How does a small protein cover an oily patch when the rim of that patch is crowded with charges of both signs? That was the problem posed by this site on holo-[acyl-carrier-protein] synthase from Bacillota, and the candidates were a ranked series of variants of a 64-residue minibinder. All structures and outcomes here were computed, and none was confirmed by experiment.

The target sequence was: MLLVGVDITEISRIERAATRTPRFLKRVYTESELSYCYSKKNPYPSLAARWAAKEAFHKLHPRLSSQVRFTEVEVGVGPGGKPELNLYGGAREKAWEVELREIDVSLSHTRENAIAVVVARIG

The starting binder was: EPLAREISEAEARRALAEAMIIKEEPNAAGTSTQWFFTDPEGRFRSLQADKDADGRWSYVLRQH

The two are predicted to dock like this:
Amino acid sequence: MLLVGVDITEISRIERAATRTPRFLKRVYTESELSYCYSKKNPYPSLAARWAAKEAFHKLHPRLSSQVRFTEVEVGVGPGGKPELNLYGGAREKAWEVELREIDVSLSHTRENAIAVVVARIG
Amino acid sequence: EPLAREISEAEARRALAEAMIIKEEPNAAGTSTQWFFTDPEGRFRSLQADKDADGRWSYVLRQH
């Protein structure tokens, strides 16, 4: 069975949070994600896309929609620069409990919005 | 896990009125909404509103 989650996020809202709320970045993003995003001239589209990916993951299944920390769902960089989801702590435990398999992610953005789609097999 | 506390509707309204909203996420059925926001002290928080079978709303505030 395939599960799908999708999220669209306004980049300017993430930029505002990142610039006006110092703890926001460390509470939402892993150090690896921050290092990657801030290596770019404009980090905010990549930050917004990663927020969207974490939100899309929460939408895959009702048991994933709460009590999963943002930093437990990490967008990593896989072979060829392809994004991948890495799960830690409670997120990994909940994914195991509902038998998620073969999780994948795709990211995109415009000047104003970022989108992420997460797909997974269950069972 | 984030610290979570059930709060009254009046407290929820005050929290949102003072918030810098990052994201608002209603569900399609109109039975829940989640807000992610920054409070006046600069803390990253969320508020979850859920409607029960009797039509009553409950509110859970979380610190992230």

The binder laid its sheet against the target, with I22, F36 and F44 covering the patch around target F24, W51 and F70. Each mutant was made from the best design so far, which I'll call the parent.

We begin with K23F. Binder K23 formed a salt bridge with target D7 and hydrogen bonds to T9 and the backbone of I8. The swap was predicted to make the binder less potent at binding than the parent. No reliable bound arrangement emerged, plausibly because a phenyl ring could supply none of those polar bonds.

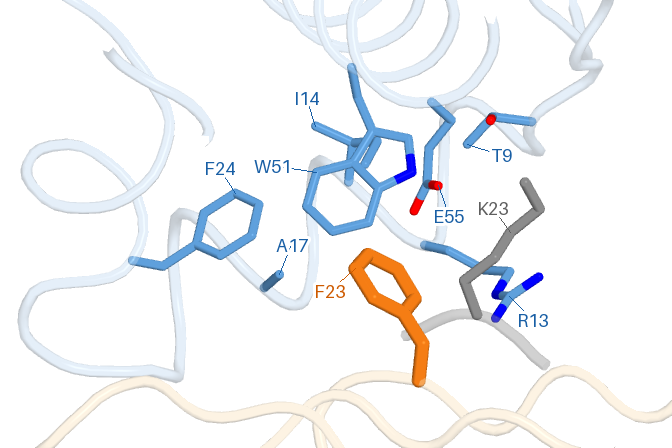
K23F, with the old side chain gray, the new one orange, and target residues, including T9, W51 and E55, blue. The close-ups each come from a single predicted structure, whose polar contacts are dashed; only those that persist from model to model count as bonds in the text.

In T38L+R43D, binder T38 had hydrogen-bonded to target T21, while R43 had no regular partner. With both swaps present, the modelled hold tightened greatly, and this became the parent. L38 lay against target A17, R20 and F24, and D43 paired with R23. Binder K23 also reached target E55, though near the positive K59, and P40 made a backbone hydrogen bond to target R20. Better nonpolar cover and better charge matching may both have helped.

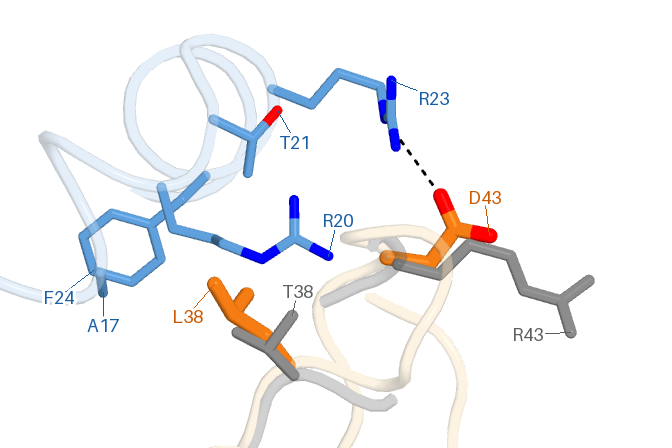
T38L+R43D beside target A17, R20, T21, R23 and F24.

I22V+K23N changed the isoleucine resting on target A17, F24 and W51, and the lysine bridging D7 and E55. Next to the parent, this mutant was predicted to bind far worse. It could not be placed with confidence; perhaps the shorter side chains fell short of their partners.

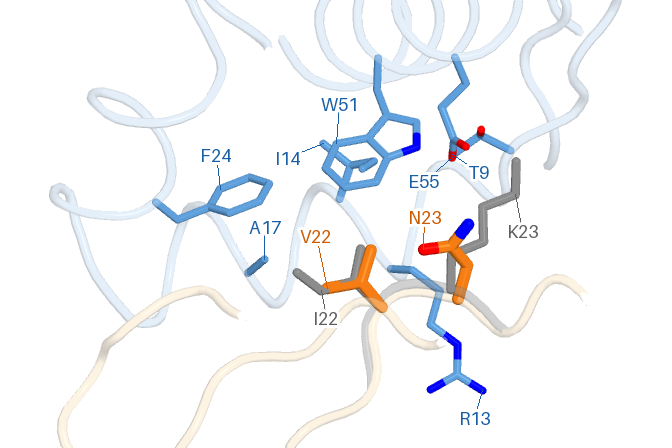
I22V+K23N laid onto the parent's pose, near target A17, F24, W51 and E55.

In E1D+F36A, binder E1 had touched target Q67 and R69, and F36 had covered W51 and F70. The computed verdict was strongly affinity-reducing. D1 kept only Q67, and A36 only W51. I suspect the missing ring, although the swaps were not separated.

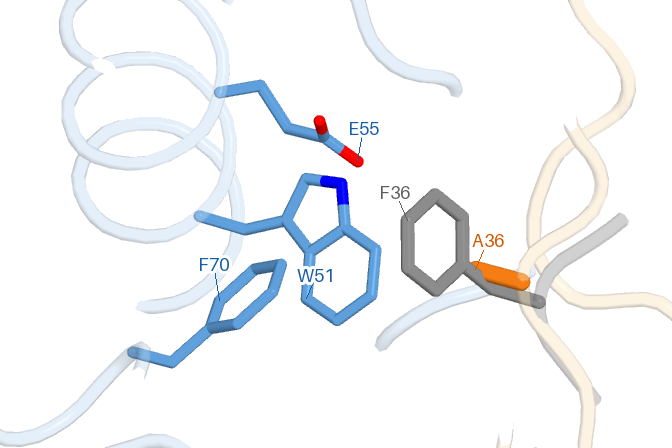
F36A with target W51, E55 and F70.

H64Q altered the binder's terminal residue, which made a backbone hydrogen bond with target R27. Relative to the parent, it made a much poorer binder in the prediction, with no dependable pose. A backbone bond alone does not explain that sensitivity.

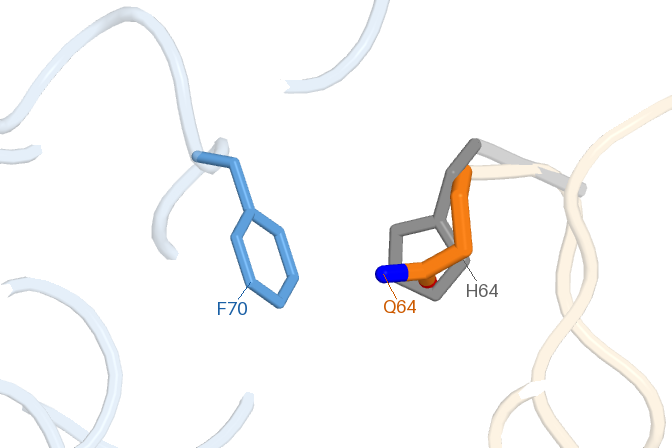
H64Q laid onto the parent's pose, beside target F70.

P2V+L38A replaced a proline that grazed target S66 and R69, and the leucine on A17, R20 and F24. The pair rendered the binder less potent in predicted binding. V2 met target R69, while A38 reached only T21, suggesting that a methyl group was too small to cover F24.

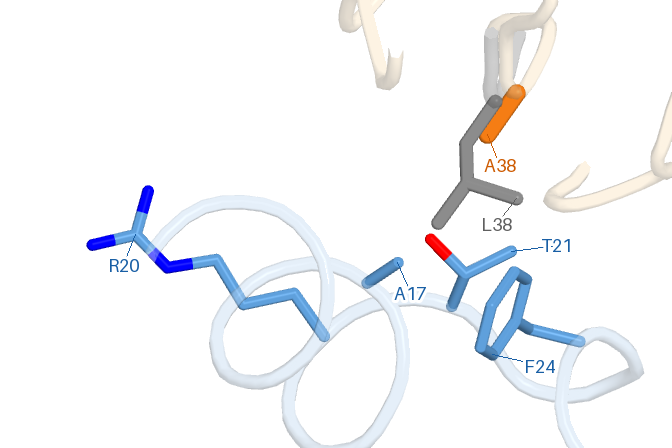
L38A among target A17, R20, T21 and F24.

In M20E+G42N, binder M20 had leaned on target R16 and R20, and G42 had skimmed R20, T21 and R23. With these swaps, the computed hold stayed about the same, and the parent was kept. E20 formed salt bridges with R16 and R20, and N42 hydrogen-bonded to R20, but binder K23 lost target E55 and P40 lost R20. Those losses, or the cost of stripping water from charges, may have cancelled the gains.

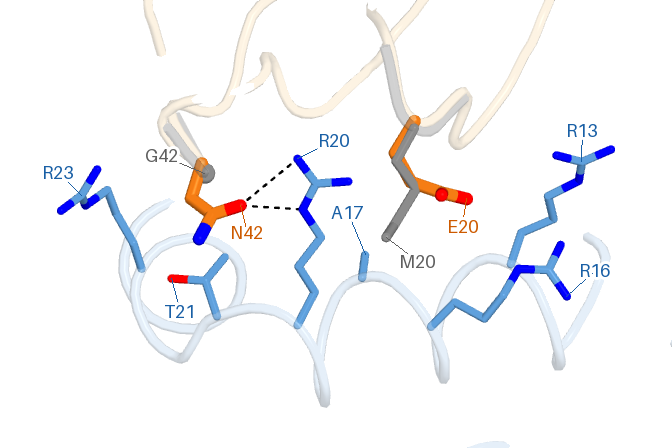
M20E+G42N facing target R16, R20, T21 and R23.

L38Y+D39T changed the leucine over target F24 and an aspartate that only brushed R20. Beside the parent, this mutant was expected to bind far worse. Its placement was uncertain, possibly because tyrosine was too bulky for the leucine's niche.

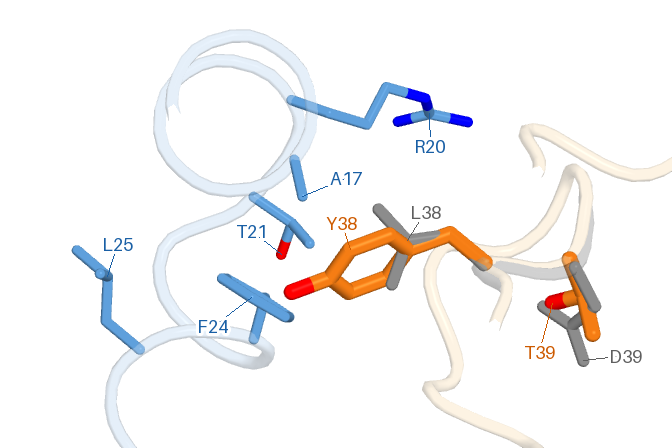
L38Y+D39T laid onto the parent's pose, near target A17, R20, T21 and F24.

I21E+H64Y involved two binder residues with backbone hydrogen bonds, to target R13 and R27 respectively. The prediction marked it as sharply affinity-reducing. There was no trustworthy pose to interpret, though the result echoed the earlier sensitivity at H64.

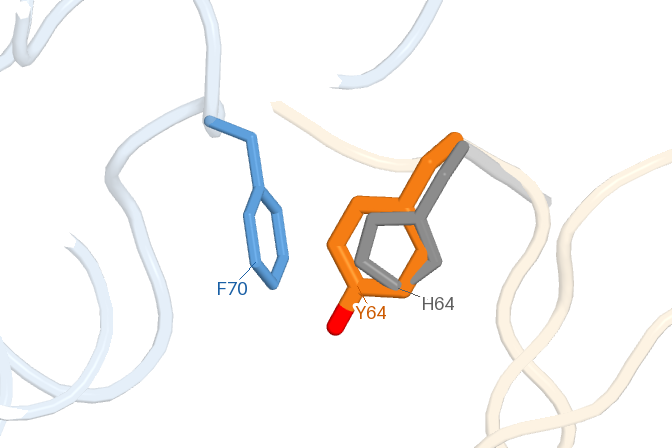
H64Y laid onto the parent's pose, beside target F70.

Q34L swapped a residue on the binder's third strand that had no lasting contact with the target. It made for a better predicted binder and was carried forward. L34 had no lasting contact either, so the interface offered no explanation; leucine might have steadied the binder's own sheet.

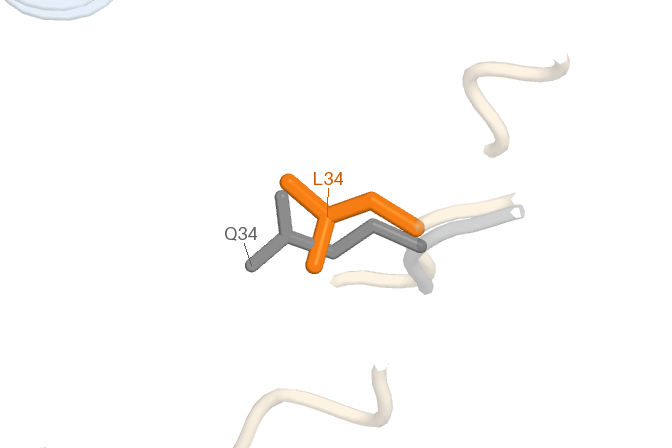
Q34L, with no target residue close enough to be drawn.

M20D+L38W replaced the methionine along target R16 and R20 and the leucine on A17, R20 and F24. It left the binder far less potent in computed binding. No convincing complex formed, and as with tyrosine, a large ring at position 38 may have crowded the target helix.

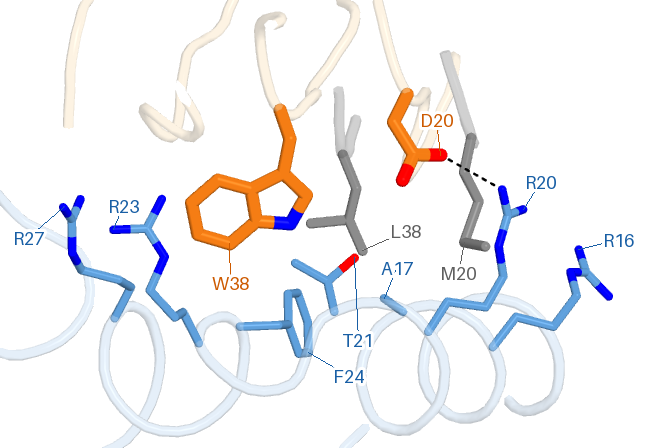
M20D+L38W with target R16, A17, R20 and F24.

In I22Q+E25R, binder I22 had sat on the oily patch, and E25 near the like charges of target D7 and E55. With both swaps, the predicted hold loosened greatly, and the pose became unreliable. Any benefit of reversing the charge may have been outweighed by arginine's bulk or by burying a polar glutamine.

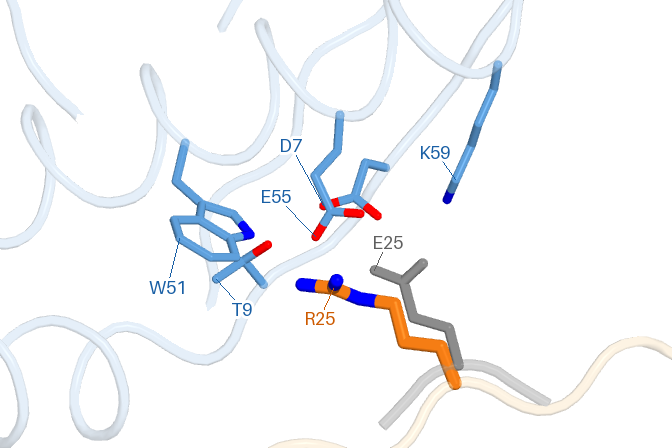
E25R laid onto the parent's pose, near target D7, E55 and K59.

E25N+F36Y changed that same glutamate and the ring over target W51 and F70. Next to the parent, this mutant was predicted to bind better, and it took the parent's place. N25 hydrogen-bonded to target E55, Y36 covered W51, E55 and F70, and binder K23 settled against W51. Relief of repulsion and broader ring contact were both plausible contributors.

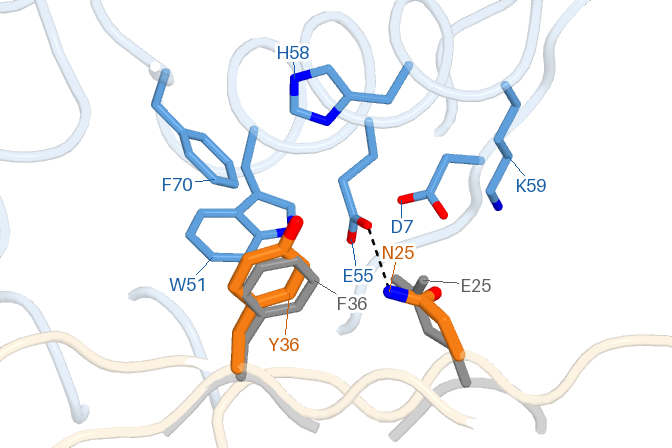
E25N+F36Y with target D7, W51, E55 and F70.

I22V+K23Y returned to the isoleucine on target A17, F24 and W51 and the lysine paired with D7 and E55. The computed effect was heavily affinity-reducing. V22 kept the same partners, and Y23 hydrogen-bonded to D7, but the salt bridges vanished, as did the bonds from binder I21 to target R13 and N25 to E55. That pointed toward the lost lysine, without clearing valine.

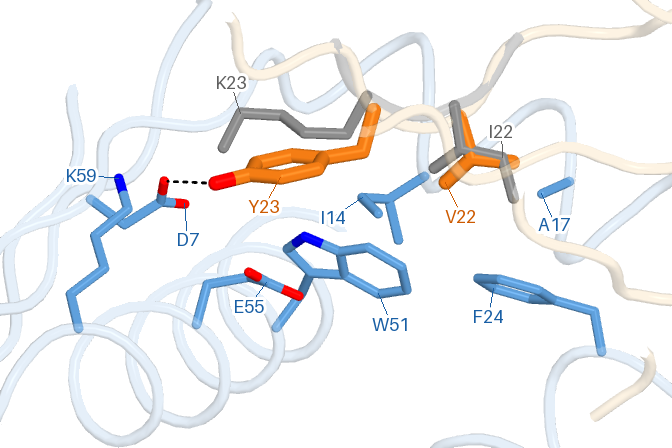
I22V+K23Y among target D7, A17, F24, W51 and E55.

Y36L exchanged the binder's ring over target W51, E55 and F70 for a branched side chain. Relative to the parent, it gave a far poorer modelled binder, with no well-defined pose. Being nonpolar was apparently not enough here; the position seemed to need a broad aromatic face.

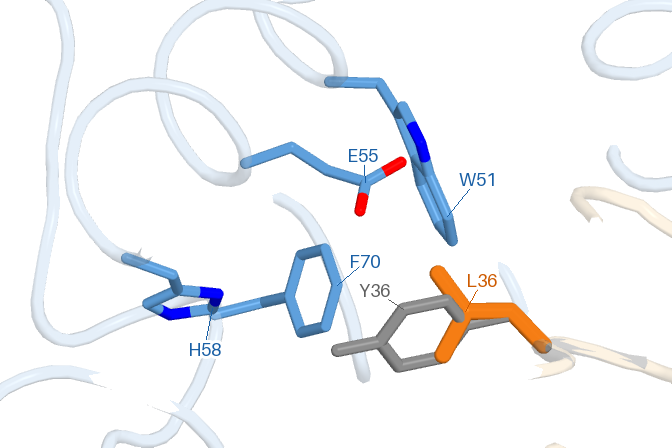
Y36L laid onto the parent's pose, near target W51, E55, H58 and F70.

In I22R+F44I, both original residues had touched target F24 and W51, with F44 also reaching V28 and F70. The pair was predicted to render the binder far less potent at binding. Its position could not be pinned down, and either a charge on the oily patch or the missing ring could have been responsible.

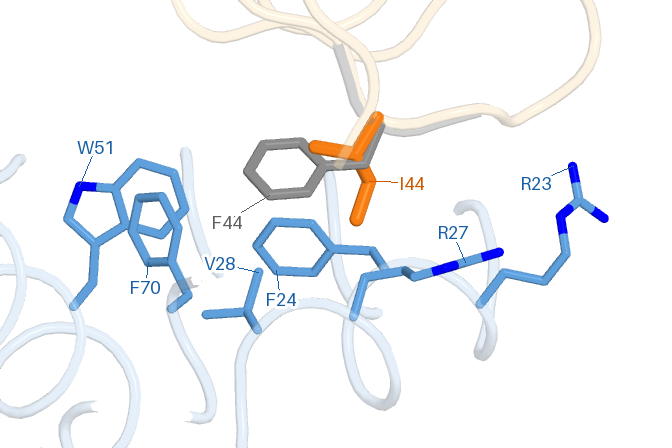
F44I, from I22R+F44I laid onto the parent's pose, near target F24, V28, W51 and F70.

F44I alone changed just the ring that spanned target F24, V28, W51 and F70. With this swap, the computed hold loosened greatly. I44 touched F24 and R27 but lost V28, W51 and F70, so isoleucine probably lacked the reach to span the patch.

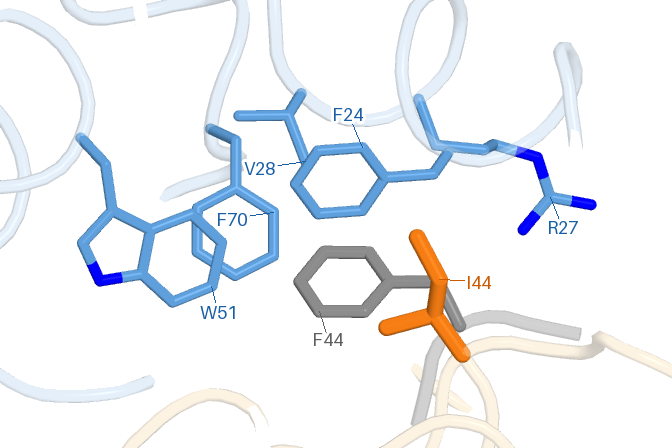
F44I with target F24, R27, V28, W51 and F70.

The best design overall therefore carried E25N+Q34L+F36Y+T38L+R43D. It had a confidently modelled interface and was predicted to bind far better than the start.

Its sequence was: EPLAREISEAEARRALAEAMIIKENPNAAGTSTLWYFLDPEGDFRSLQADKDADGRWSYVLRQH

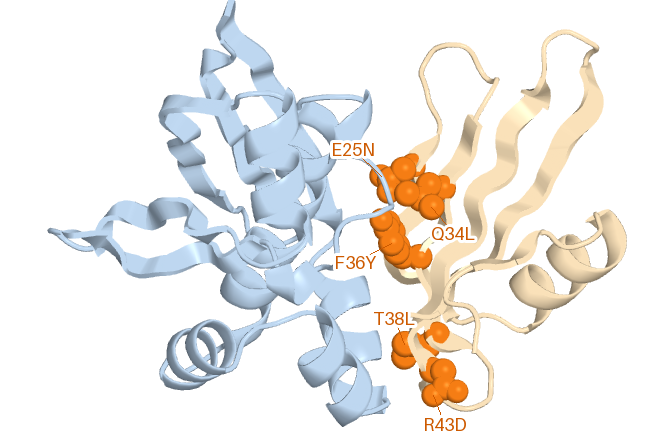
The whole final complex, with the target pale blue, the binder pale orange, and side chains that differ from the start as orange spheres.

So what did this target want? At the centre, the predictions favored aromatic rings at binder positions 36 and 44, over target W51 and F70, with isoleucine at 22 and leucine at 38 against A17 and F24. Around the rim, they favored a binder with lysine at 23 for target D7 and E55, a neutral asparagine at 25 beside those acids, and aspartate at 43 facing target R23, although several of these preferences rested on paired swaps. They also favored binder L34 and H64, for reasons the contacts left unclear.

They disfavored trading the central rings for smaller side chains, replacing binder K23, and mutants with a shorter or polar residue at 22 or a tiny or bulky one at 38. Extra salt bridges from position 20 to the target's arginines came with no net predicted gain.